A helical minibinder against a SurA N-terminal domain-containing protein

The surface covered by this minibinder lies on a SurA N-terminal domain-containing protein from an unclassified member of the Pelagibacteraceae. It has two main parts: a loop with its flanking helices, where aliphatic side chains mix with polar ones, and a lysine-rich helical stretch further along the chain. All structures and effects on binding described here are computed predictions, not measurements.

The target sequence is MKIIKIIFSFILISITQVSTQEFRPLVTINNRIITNYDLLLEIKTLEFLNDVKINDKQQPIILQQMINEKIKEIELKNYKLSVSDALIVKKLNLSLQKKNKLITKDIKDNIKNKIILQDKWNKLINLKYSQQLYVNTDEINQMIKSKNLKEKDREKIISIEKNKKLNIYSKTFFNQIKVKYLIKYL

The 93-residue starting binder is MDDFDFFDFDDDYAFLLLDRFSDSDDEEILAEYLQTIHDYLEQIVEESDDESEKEVAREIMQQIDKMIKSGNFKSEEARKVIRQAWFLLSFFL

Folding the sequences together gives this model.
Amino acid sequence: MKIIKIIFSFILISITQVSTQEFRPLVTINNRIITNYDLLLEIKTLEFLNDVKINDKQQPIILQQMINEKIKEIELKNYKLSVSDALIVKKLNLSLQKKNKLITKDIKDNIKNKIILQDKWNKLINLKYSQQLYVNTDEINQMIKSKNLKEKDREKIISIEKNKKLNIYSKTFFNQIKVKYLIKYL
Amino acid sequence: MDDFDFFDFDDDYAFLLLDRFSDSDDEEILAEYLQTIHDYLEQIVEESDDESEKEVAREIMQQIDKMIKSGNFKSEEARKVIRQAWFLLSFFL
Repeated sequence: MKIIKIIFSFILISITQVSTQEFRPLVTINNRIITNYDLLLEIKTLEFLNDVKINDKQQPIILQQMINEKIKEIELKNYKLSVSDALIVKKLNLSLQKKNKLITKDIKDNIKNKIILQDKWNKLINLKYSQQLYVNTDEINQMIKSKNLKEKDREKIISIEKNKKLNIYSKTFFNQIKVKYLIKYL
Repeated sequence: MDDFDFFDFDDDYAFLLLDRFSDSDDEEILAEYLQTIHDYLEQIVEESDDESEKEVAREIMQQIDKMIKSGNFKSEEARKVIRQAWFLLSFFL
């Protein structure tokens, strides 16, 4: 009787000490929510991916990026876009390459979600702006000359220029659609 | 609002310059690369509306200045500062 009661009381104390972190909603985007736990997971994910220590002063920047990603996620539901499992596995393995730390399932799943979101969003932008994303030969020749680049790097330069255009039209489209979303800071 | 390009980054070509940095022992080349990163961070300080990101940029700029003055270009500490700089800059691409 006495030993069983002592063990049971010790277990209850241990259970109540497991979680001291206050759960707090930070932002809503229409009917979606971003919490302090979501922000903490994002910070840990970004620290892993970039091999950095994130300053607390950078949390507002990260939260704004999370808001933007959530808006893109909601917008993408209006389209039938898919990502191959092979592509997800390949990009995930590249992200984990040469890391000497084990990661939690939550961080791994967050990385997978970022890969999916980025690929779908880029596919959407390519679909909408395919003509504007074209990089012509004269444009590349002029860039090689003006920036004193090397002809051997031509394919890398073409890829860089296409990605610059992709980013411009990604921002253009995002600015057009973001007005449809109600953002509330809590 | 369509094209808010507040920063004049030639950062997409920084990868090609980084290859030269990684292979060089020439302190002048190494200092030039660090000064380029410093100049990008200075654009954040001059043009951002967010005081928190300005403060982070200033802290990294100070670390880069110390690296240039001390000739500390290739240490693990130097590599950490460079990663911190590029991480902050990634929000402005």

In the starting complex, the binder's third and fourth helices cover the target from Leu46 to Gln65, while its first helix lies against the stretch from Met143 to Lys164. Each mutant is made from and compared with the working design, the best sequence so far, which is initially the starting binder.

The first mutant combines Y13F and Q84N. The binder's Tyr13 rests against target Met143, Lys147, Leu149, Ile157 and Ile160 and hydrogen-bonds to Glu161, while its Gln84 touches target Val52 and bonds to the backbone of Lys53. The mutant scores far below the working design and has no reliable docked position. Removing the hydroxyl and shortening the amide could each cost a hydrogen bond.

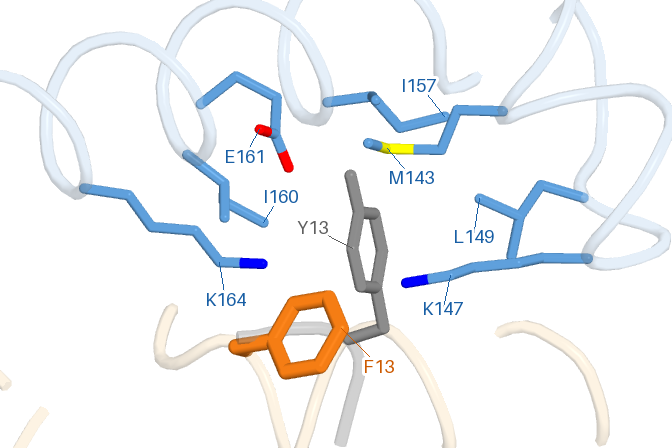
Y13F in orange, with the old side chain in gray and target residues including Leu149, Ile157, Ile160 and Glu161 in blue. These views use one predicted model apiece and draw its polar contacts as dashes; the description keeps to bonds found in a majority of the models.

D10I, Y13W, L16I and E55Q come together. Besides the Tyr13 contacts, the binder's Asp10 grazes target Lys147, its Leu16 lies on Asp153 and Lys156, and its Glu55 forms a salt bridge with Lys57. This is expected to be a much weaker binder, and its placement is uncertain. Losing two acids near lysines may matter, as may the reshaped first helix.

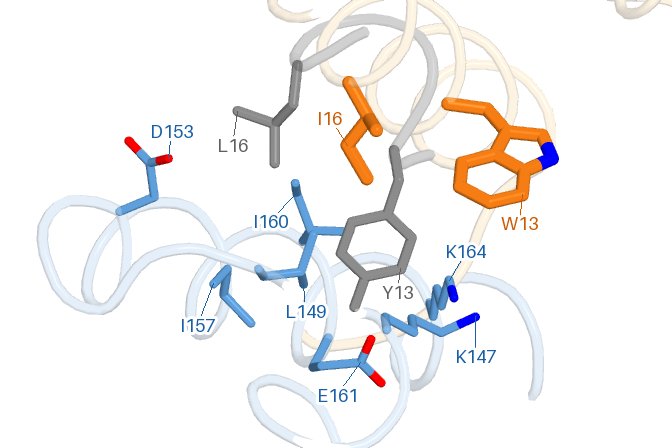
Y13W and L16I laid onto the earlier pose, near target Leu149, Asp153, Ile157 and Ile160.

Another mutant carries M1Y, D2Q, F87Y and F91Y. The first two positions make no lasting contact, but the binder's Phe87 sits among target Leu46, Asn50, Val52 and Ile54, and its Phe91 against Ile61, Ile62 and Gln65. The mutant scores far below the working design, with no dependable complex. The added hydroxyls are plausible culprits, since burying one without a partner is costly.

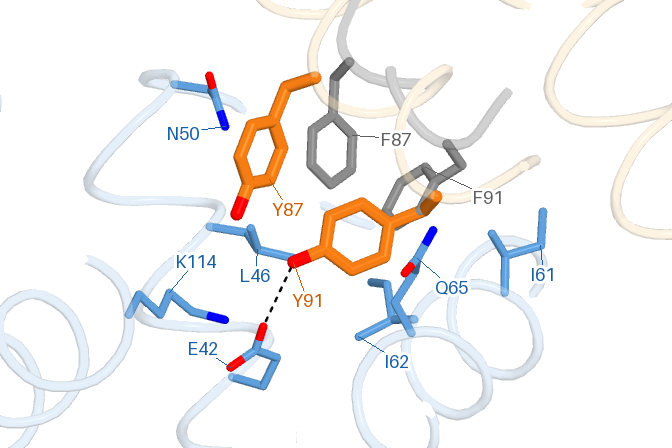
F87Y and F91Y with target Leu46, Asn50, Ile61, Ile62 and Gln65.

F87I alone changes the ring that lies between target Leu46 and Ile54. A much weaker binder is expected, and no clear binding arrangement emerges. Isoleucine is still hydrophobic, so shape is the likely difficulty: it branches next to the backbone, which restricts its fit in a helix.

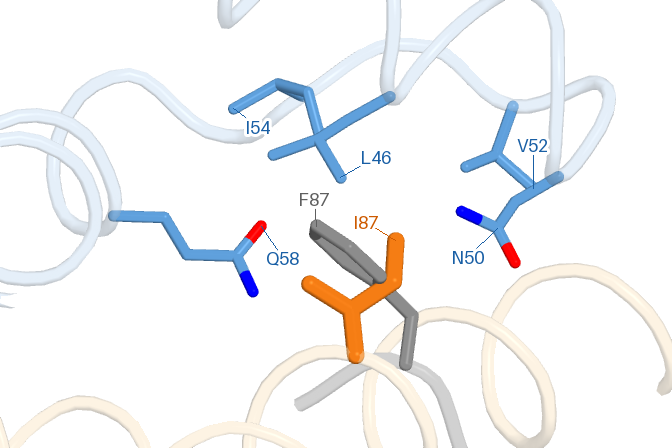
F87I with target Leu46, Asn50, Val52 and Ile54.

Q84A and L93N alter the binder's glutamine at target Val52 and Lys53 and its terminal leucine, which only brushes Asn167 and Lys171. The pair scores far below the working design and cannot be docked with confidence. Alanine has no side-chain group to bond to the target's backbone, a possible cause that is not separated from the terminal change.

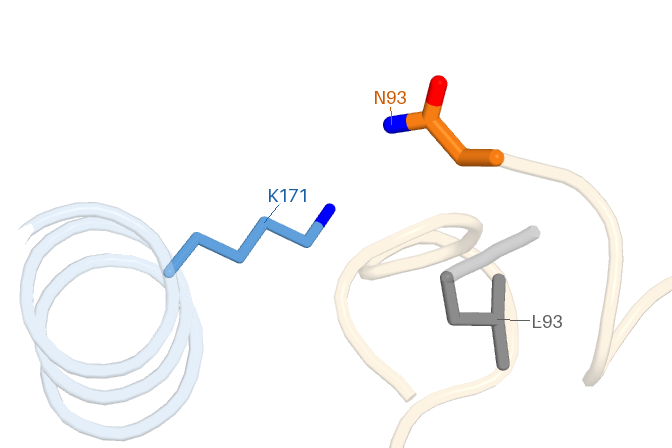
L93N laid onto the earlier pose, beside target Lys171.

V56I is paired with F87Y. The binder's Val56 fits against target Asn55, Lys57 and Gln58, across from the Phe87 site. This mutant is expected to be a far weaker binder, and its position is unresolved. Suspicion again falls on a hydroxyl at 87, though added bulk at 56 could contribute.

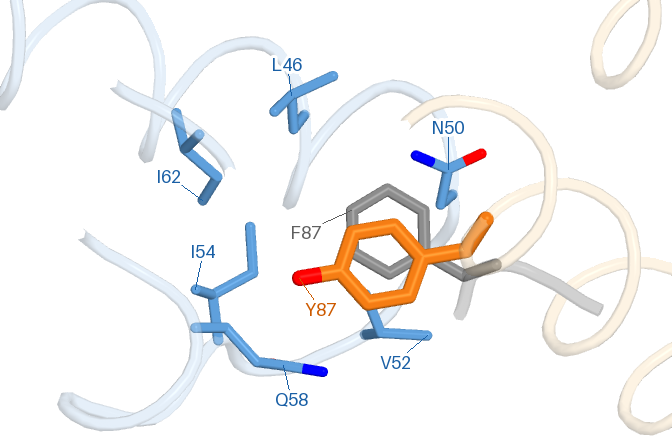
F87Y with target Leu46, Asn50, Val52, Ile54 and Ile62.

F91M replaces only the ring lying on target Ile61, Ile62 and Gln65. It scores below the working design and gives no trustworthy complex. A flexible methionine probably covers the two isoleucines less well than a broad, rigid ring.

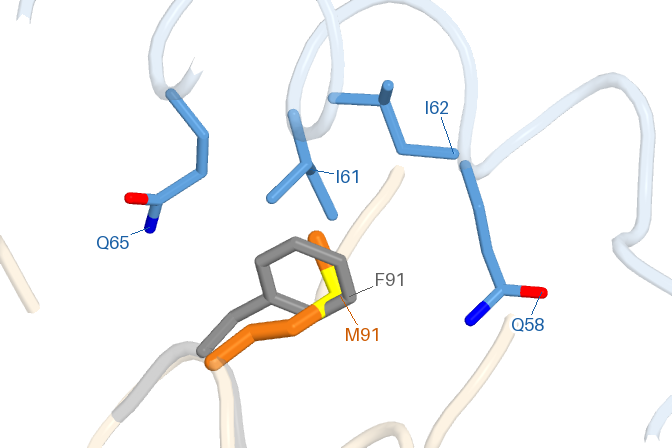
F91M with target Gln58, Ile61, Ile62 and Gln65.

Y13W, E53R, R83W and F91M are made together. Beyond the two aromatic sites already described, the binder's Glu53 touches target Ile61, and its Arg83 holds Asp51 by a salt bridge and a hydrogen bond to the backbone. The mutant scores far below the working design, without a settled placement. F91M is already unfavorable alone, and two bulky tryptophans and a charge reversal may add to the cost.

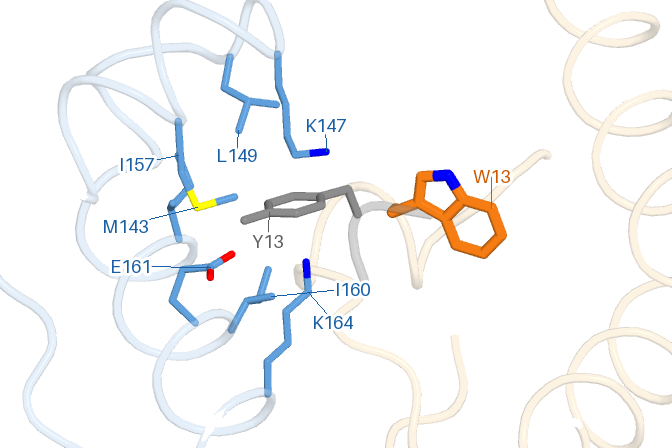
Y13W laid onto the earlier pose, among target Met143, Leu149, Ile157, Ile160 and Glu161.

D10N and V56F change the binder's acid near target Lys147 and its valine against Asn55, Lys57 and Gln58. The result is expected to be a much weaker binder, with no convincing docked structure. A phenyl ring may be too large for the valine's place, although the pairing leaves that unproven.

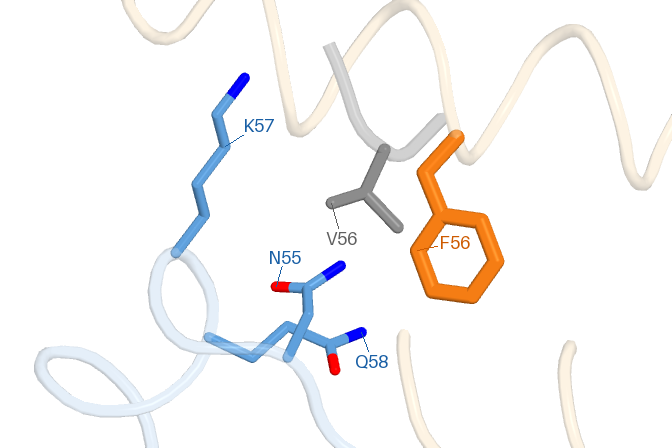
V56F with target Asn55, Lys57 and Gln58.

R83N, on its own, replaces the arginine that pairs with target Asp51 and bonds to its backbone. It scores above the working design and is carried forward. Asn83 keeps the backbone hydrogen bond, and as the binder shifts, its Arg79 takes over the salt bridge and its Phe92 meets target Ile61. A compact amide probably lets the helix settle better against the loop while a neighbor supplies the charge.

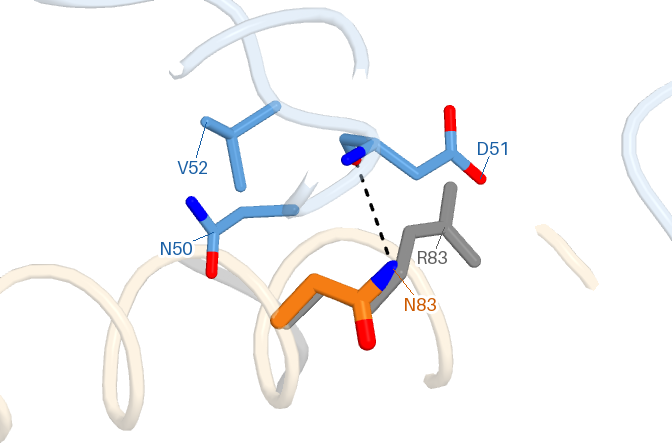
R83N with target Asn50, Asp51 and Val52.

L93D puts an acid in place of the leucine at the fringe of target Asn167 and Lys171. The mutant is expected to be a weaker binder than the new working design. Asp93 forms a salt bridge with Lys171 and the binder's Tyr13 bonds to target Glu161, but the shift pulls Phe92 off target Ile61. An exposed ion pair may be poor compensation for that hydrophobic contact.

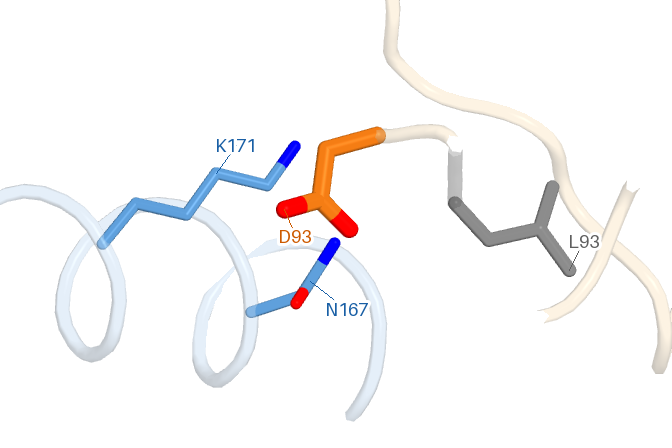
L93D with target Asn167 and Lys171.

E55K and Q84R replace the binder's salt-bridge partner for target Lys57 and its hydrogen-bond partner for the Lys53 backbone. Together they score far below the working design, leaving the complex ill defined. Both bring positive charge toward target lysines, so repulsion is a reasonable inference.

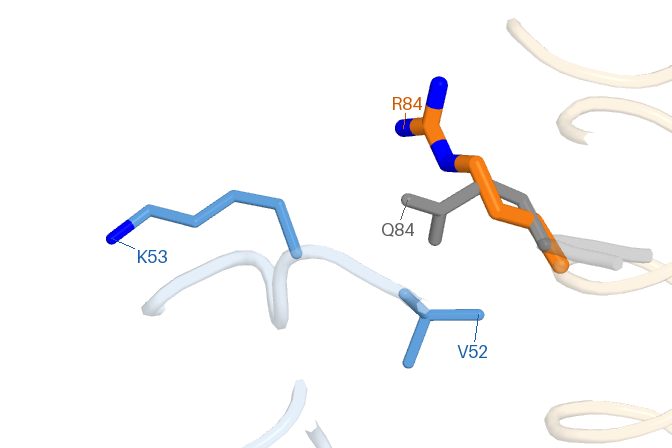
Q84R laid onto the earlier pose, near target Val52 and Lys53.

F87Y and F91Y now appear as a pair. The binder's Phe87 here reaches target Gln58 as well as its earlier partners, and Phe91 still covers Ile61, Ile62 and Gln65. A far weaker binder is expected, and no firm placement is found. Since only two hydroxyls are added, at least one of these sites seems to disfavor a polar ring tip.

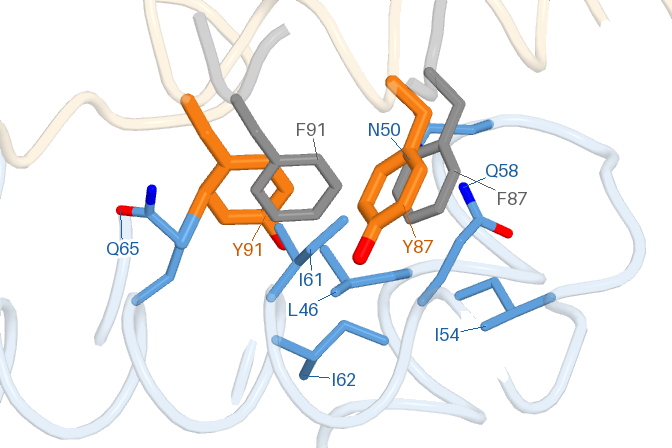
F87Y and F91Y with target Leu46, Ile54, Gln58, Ile61 and Ile62.

Y13V, D19Y, S52A and F87L span three helices. In the working design, Tyr13 touches target Lys147, Asp19 pairs with Lys156, Ser52 lies on Lys57, and Phe87 occupies its usual site. The mutant scores below the working design. Val13 loses steady contact, Ala52 only skims Lys57, and Leu87 retains just Ile54, although Tyr19 lies on target Leu149, Asp153 and Lys156 and bonds to Asp153. The binder shifts, its Asn83 trades the backbone of target Asp51 for that of Asn50, and its Glu76 comes near Asp51. Thinner packing and this like-charge approach may outweigh the gains.

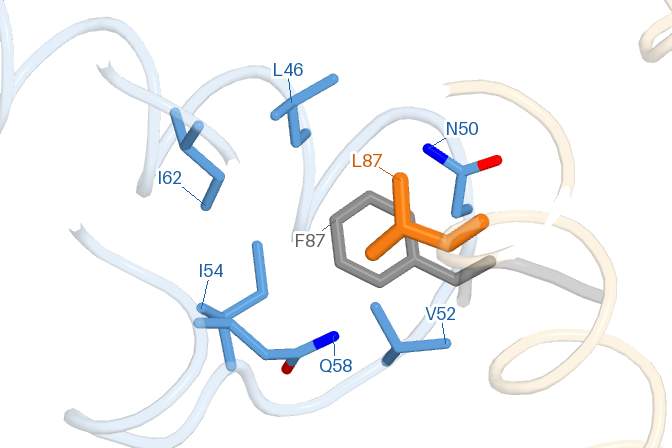
F87L with target Leu46, Asn50, Val52 and Ile54.

D50F and K80Q change a binder loop aspartate that scarcely reaches target Pro60 and a lysine with no persistent contact. The mutant is expected to be a stronger binder and becomes the working design. With a shift in position, Phe50 lies on target Ile61 and Gln64, while Gln80 lightly touches Asp51 and Val52. Extra hydrophobic cover for Ile61 is an attractive explanation, though removing a positive charge near a lysine-bearing loop may also help.

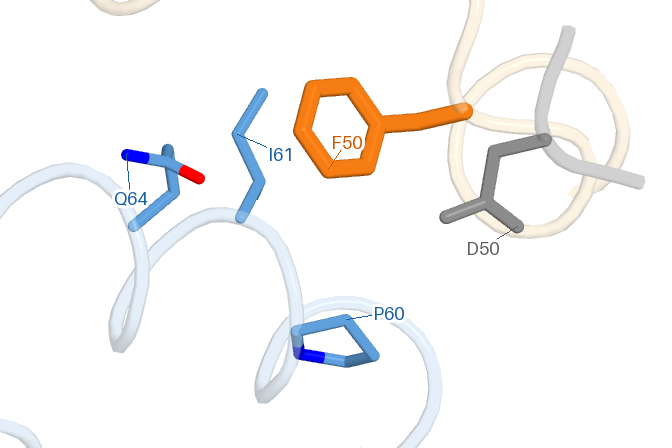
D50F with target Pro60, Ile61 and Gln64.

D10N and D19R remove two binder acids, the first loosely touching target Lys147 and Lys164, the second Lys156. The pair scores below the working design. Asn10 makes no steady contact, and Arg19 pairs with target Asp153 but also approaches Lys152 and Lys156. Repulsion from these lysines may outweigh both the salt bridge and the new packing of the shifted Tyr13 on target Ile160 and Lys164.

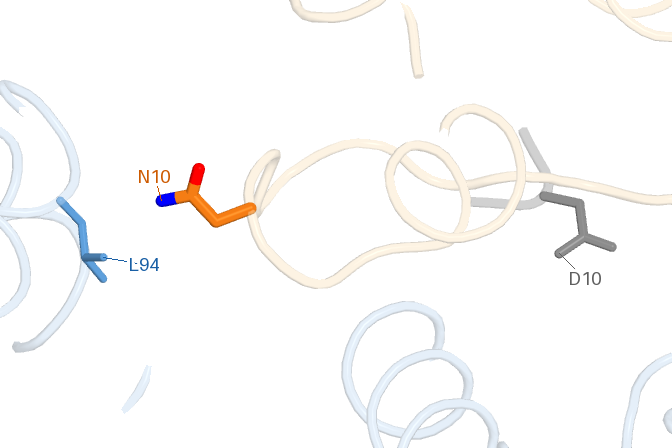
D10N, with the old binder laid onto the new pose and target Leu94 drawn.

L93Q changes only the terminal leucine, which now just grazes target Lys171. It is expected to be a weaker binder. Residue 93 gains packing and a backbone hydrogen bond with Lys171, and the binder moves so that Tyr13 meets target Lys147, Leu149 and Ile157. These added contacts do not explain the decline.

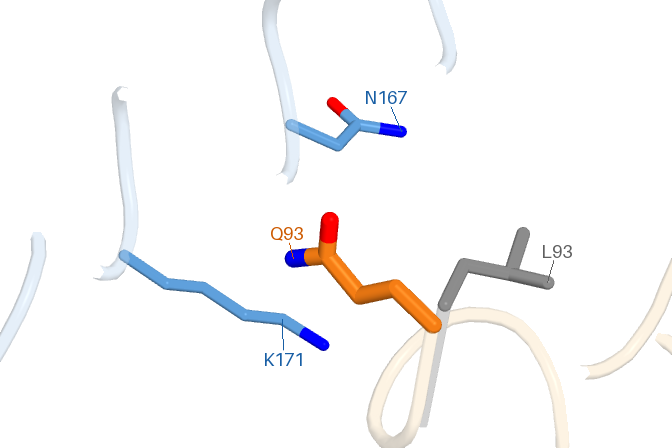
L93Q with target Asn167 and Lys171.

D10N, D12F, Q80E and F87L are combined. The binder's Asp10 skims target Lys147 and Lys164, and its Asp12 lies on Ile160, close to the like-charged Glu161. Its Gln80 brushes Asp51 and Val52, and its Phe87 touches Leu46, Asn50, Val52, Ile54 and Gln58. The mutant scores above the working design and replaces it. Phe12 now covers target Leu149, Ile157 and Ile160, Asn10 rests on Lys164, Glu80 touches Val52 and bonds to the Lys53 backbone, and Leu87 keeps Asn50 and Ile54. The shifted binder also adds hydrogen bonds from Asn83 to the target's Asn50 backbone and from Gln84 to Gln58, and its Val56 reaches Ile61. Exchanging a repelled acid for a ring on an aliphatic patch plausibly helps, but no substitution is isolated, and D10N and F87L also occur in lower-scoring mutants.

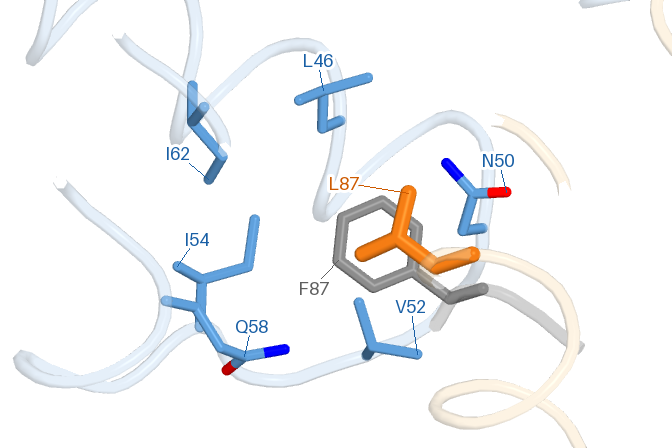
F87L with target Leu46, Asn50, Ile54 and Gln58.

This mutant is the best design overall. It carries D10N, D12F, D50F, K80E, R83N and F87L, has a confidently modelled interface, and is expected to be a much stronger binder than the start.

Its sequence is MDDFDFFDFNDFYAFLLLDRFSDSDDEEILAEYLQTIHDYLEQIVEESDFESEKEVAREIMQQIDKMIKSGNFKSEEAREVINQAWLLLSFFL

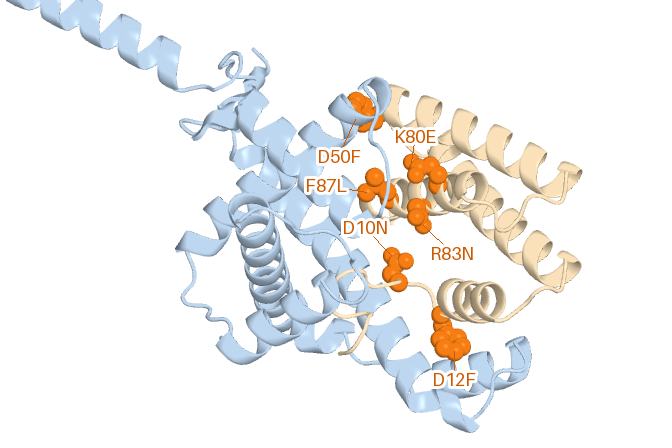
The final complex, with the target in pale blue, the binder in pale orange and side chains that differ from the start as orange spheres.

The predictions favor hydrophobic cover on two target patches. Around target Ile61 and Ile62, the binder offers Phe91, supported by Phe50, Val56 and Leu88. On the patch formed by target Leu149, Ile157 and Ile160, it offers Phe12, with Phe15 alongside. Binder position 87, facing target Asn50 and Ile54, suits phenylalanine or, in the final setting, leucine. At the edge, the binder's Phe6 lies on target Leu49, Lys114 and Ile115.

Between the patches, the predictions favor polar side chains that meet the backbone of the target's Asn50 to Lys53 segment: asparagine at binder position 83, the one substitution shown to help by itself, with glutamine at 84 and glutamate at 80. The binder's Arg79 pairs with target Asp51, and its Glu55 and Glu59 with Lys57.

They disfavor isoleucine at binder position 87, methionine at 91, and aspartate or glutamine at 93. Evidence from combined substitutions also argues against tyrosine at 87 and 91, greater bulk at 56, shortening Gln84, and new positive charges facing the target's lysines. An added salt bridge or hydrogen bond is not enough to predict stronger binding, because the whole binder can shift around it.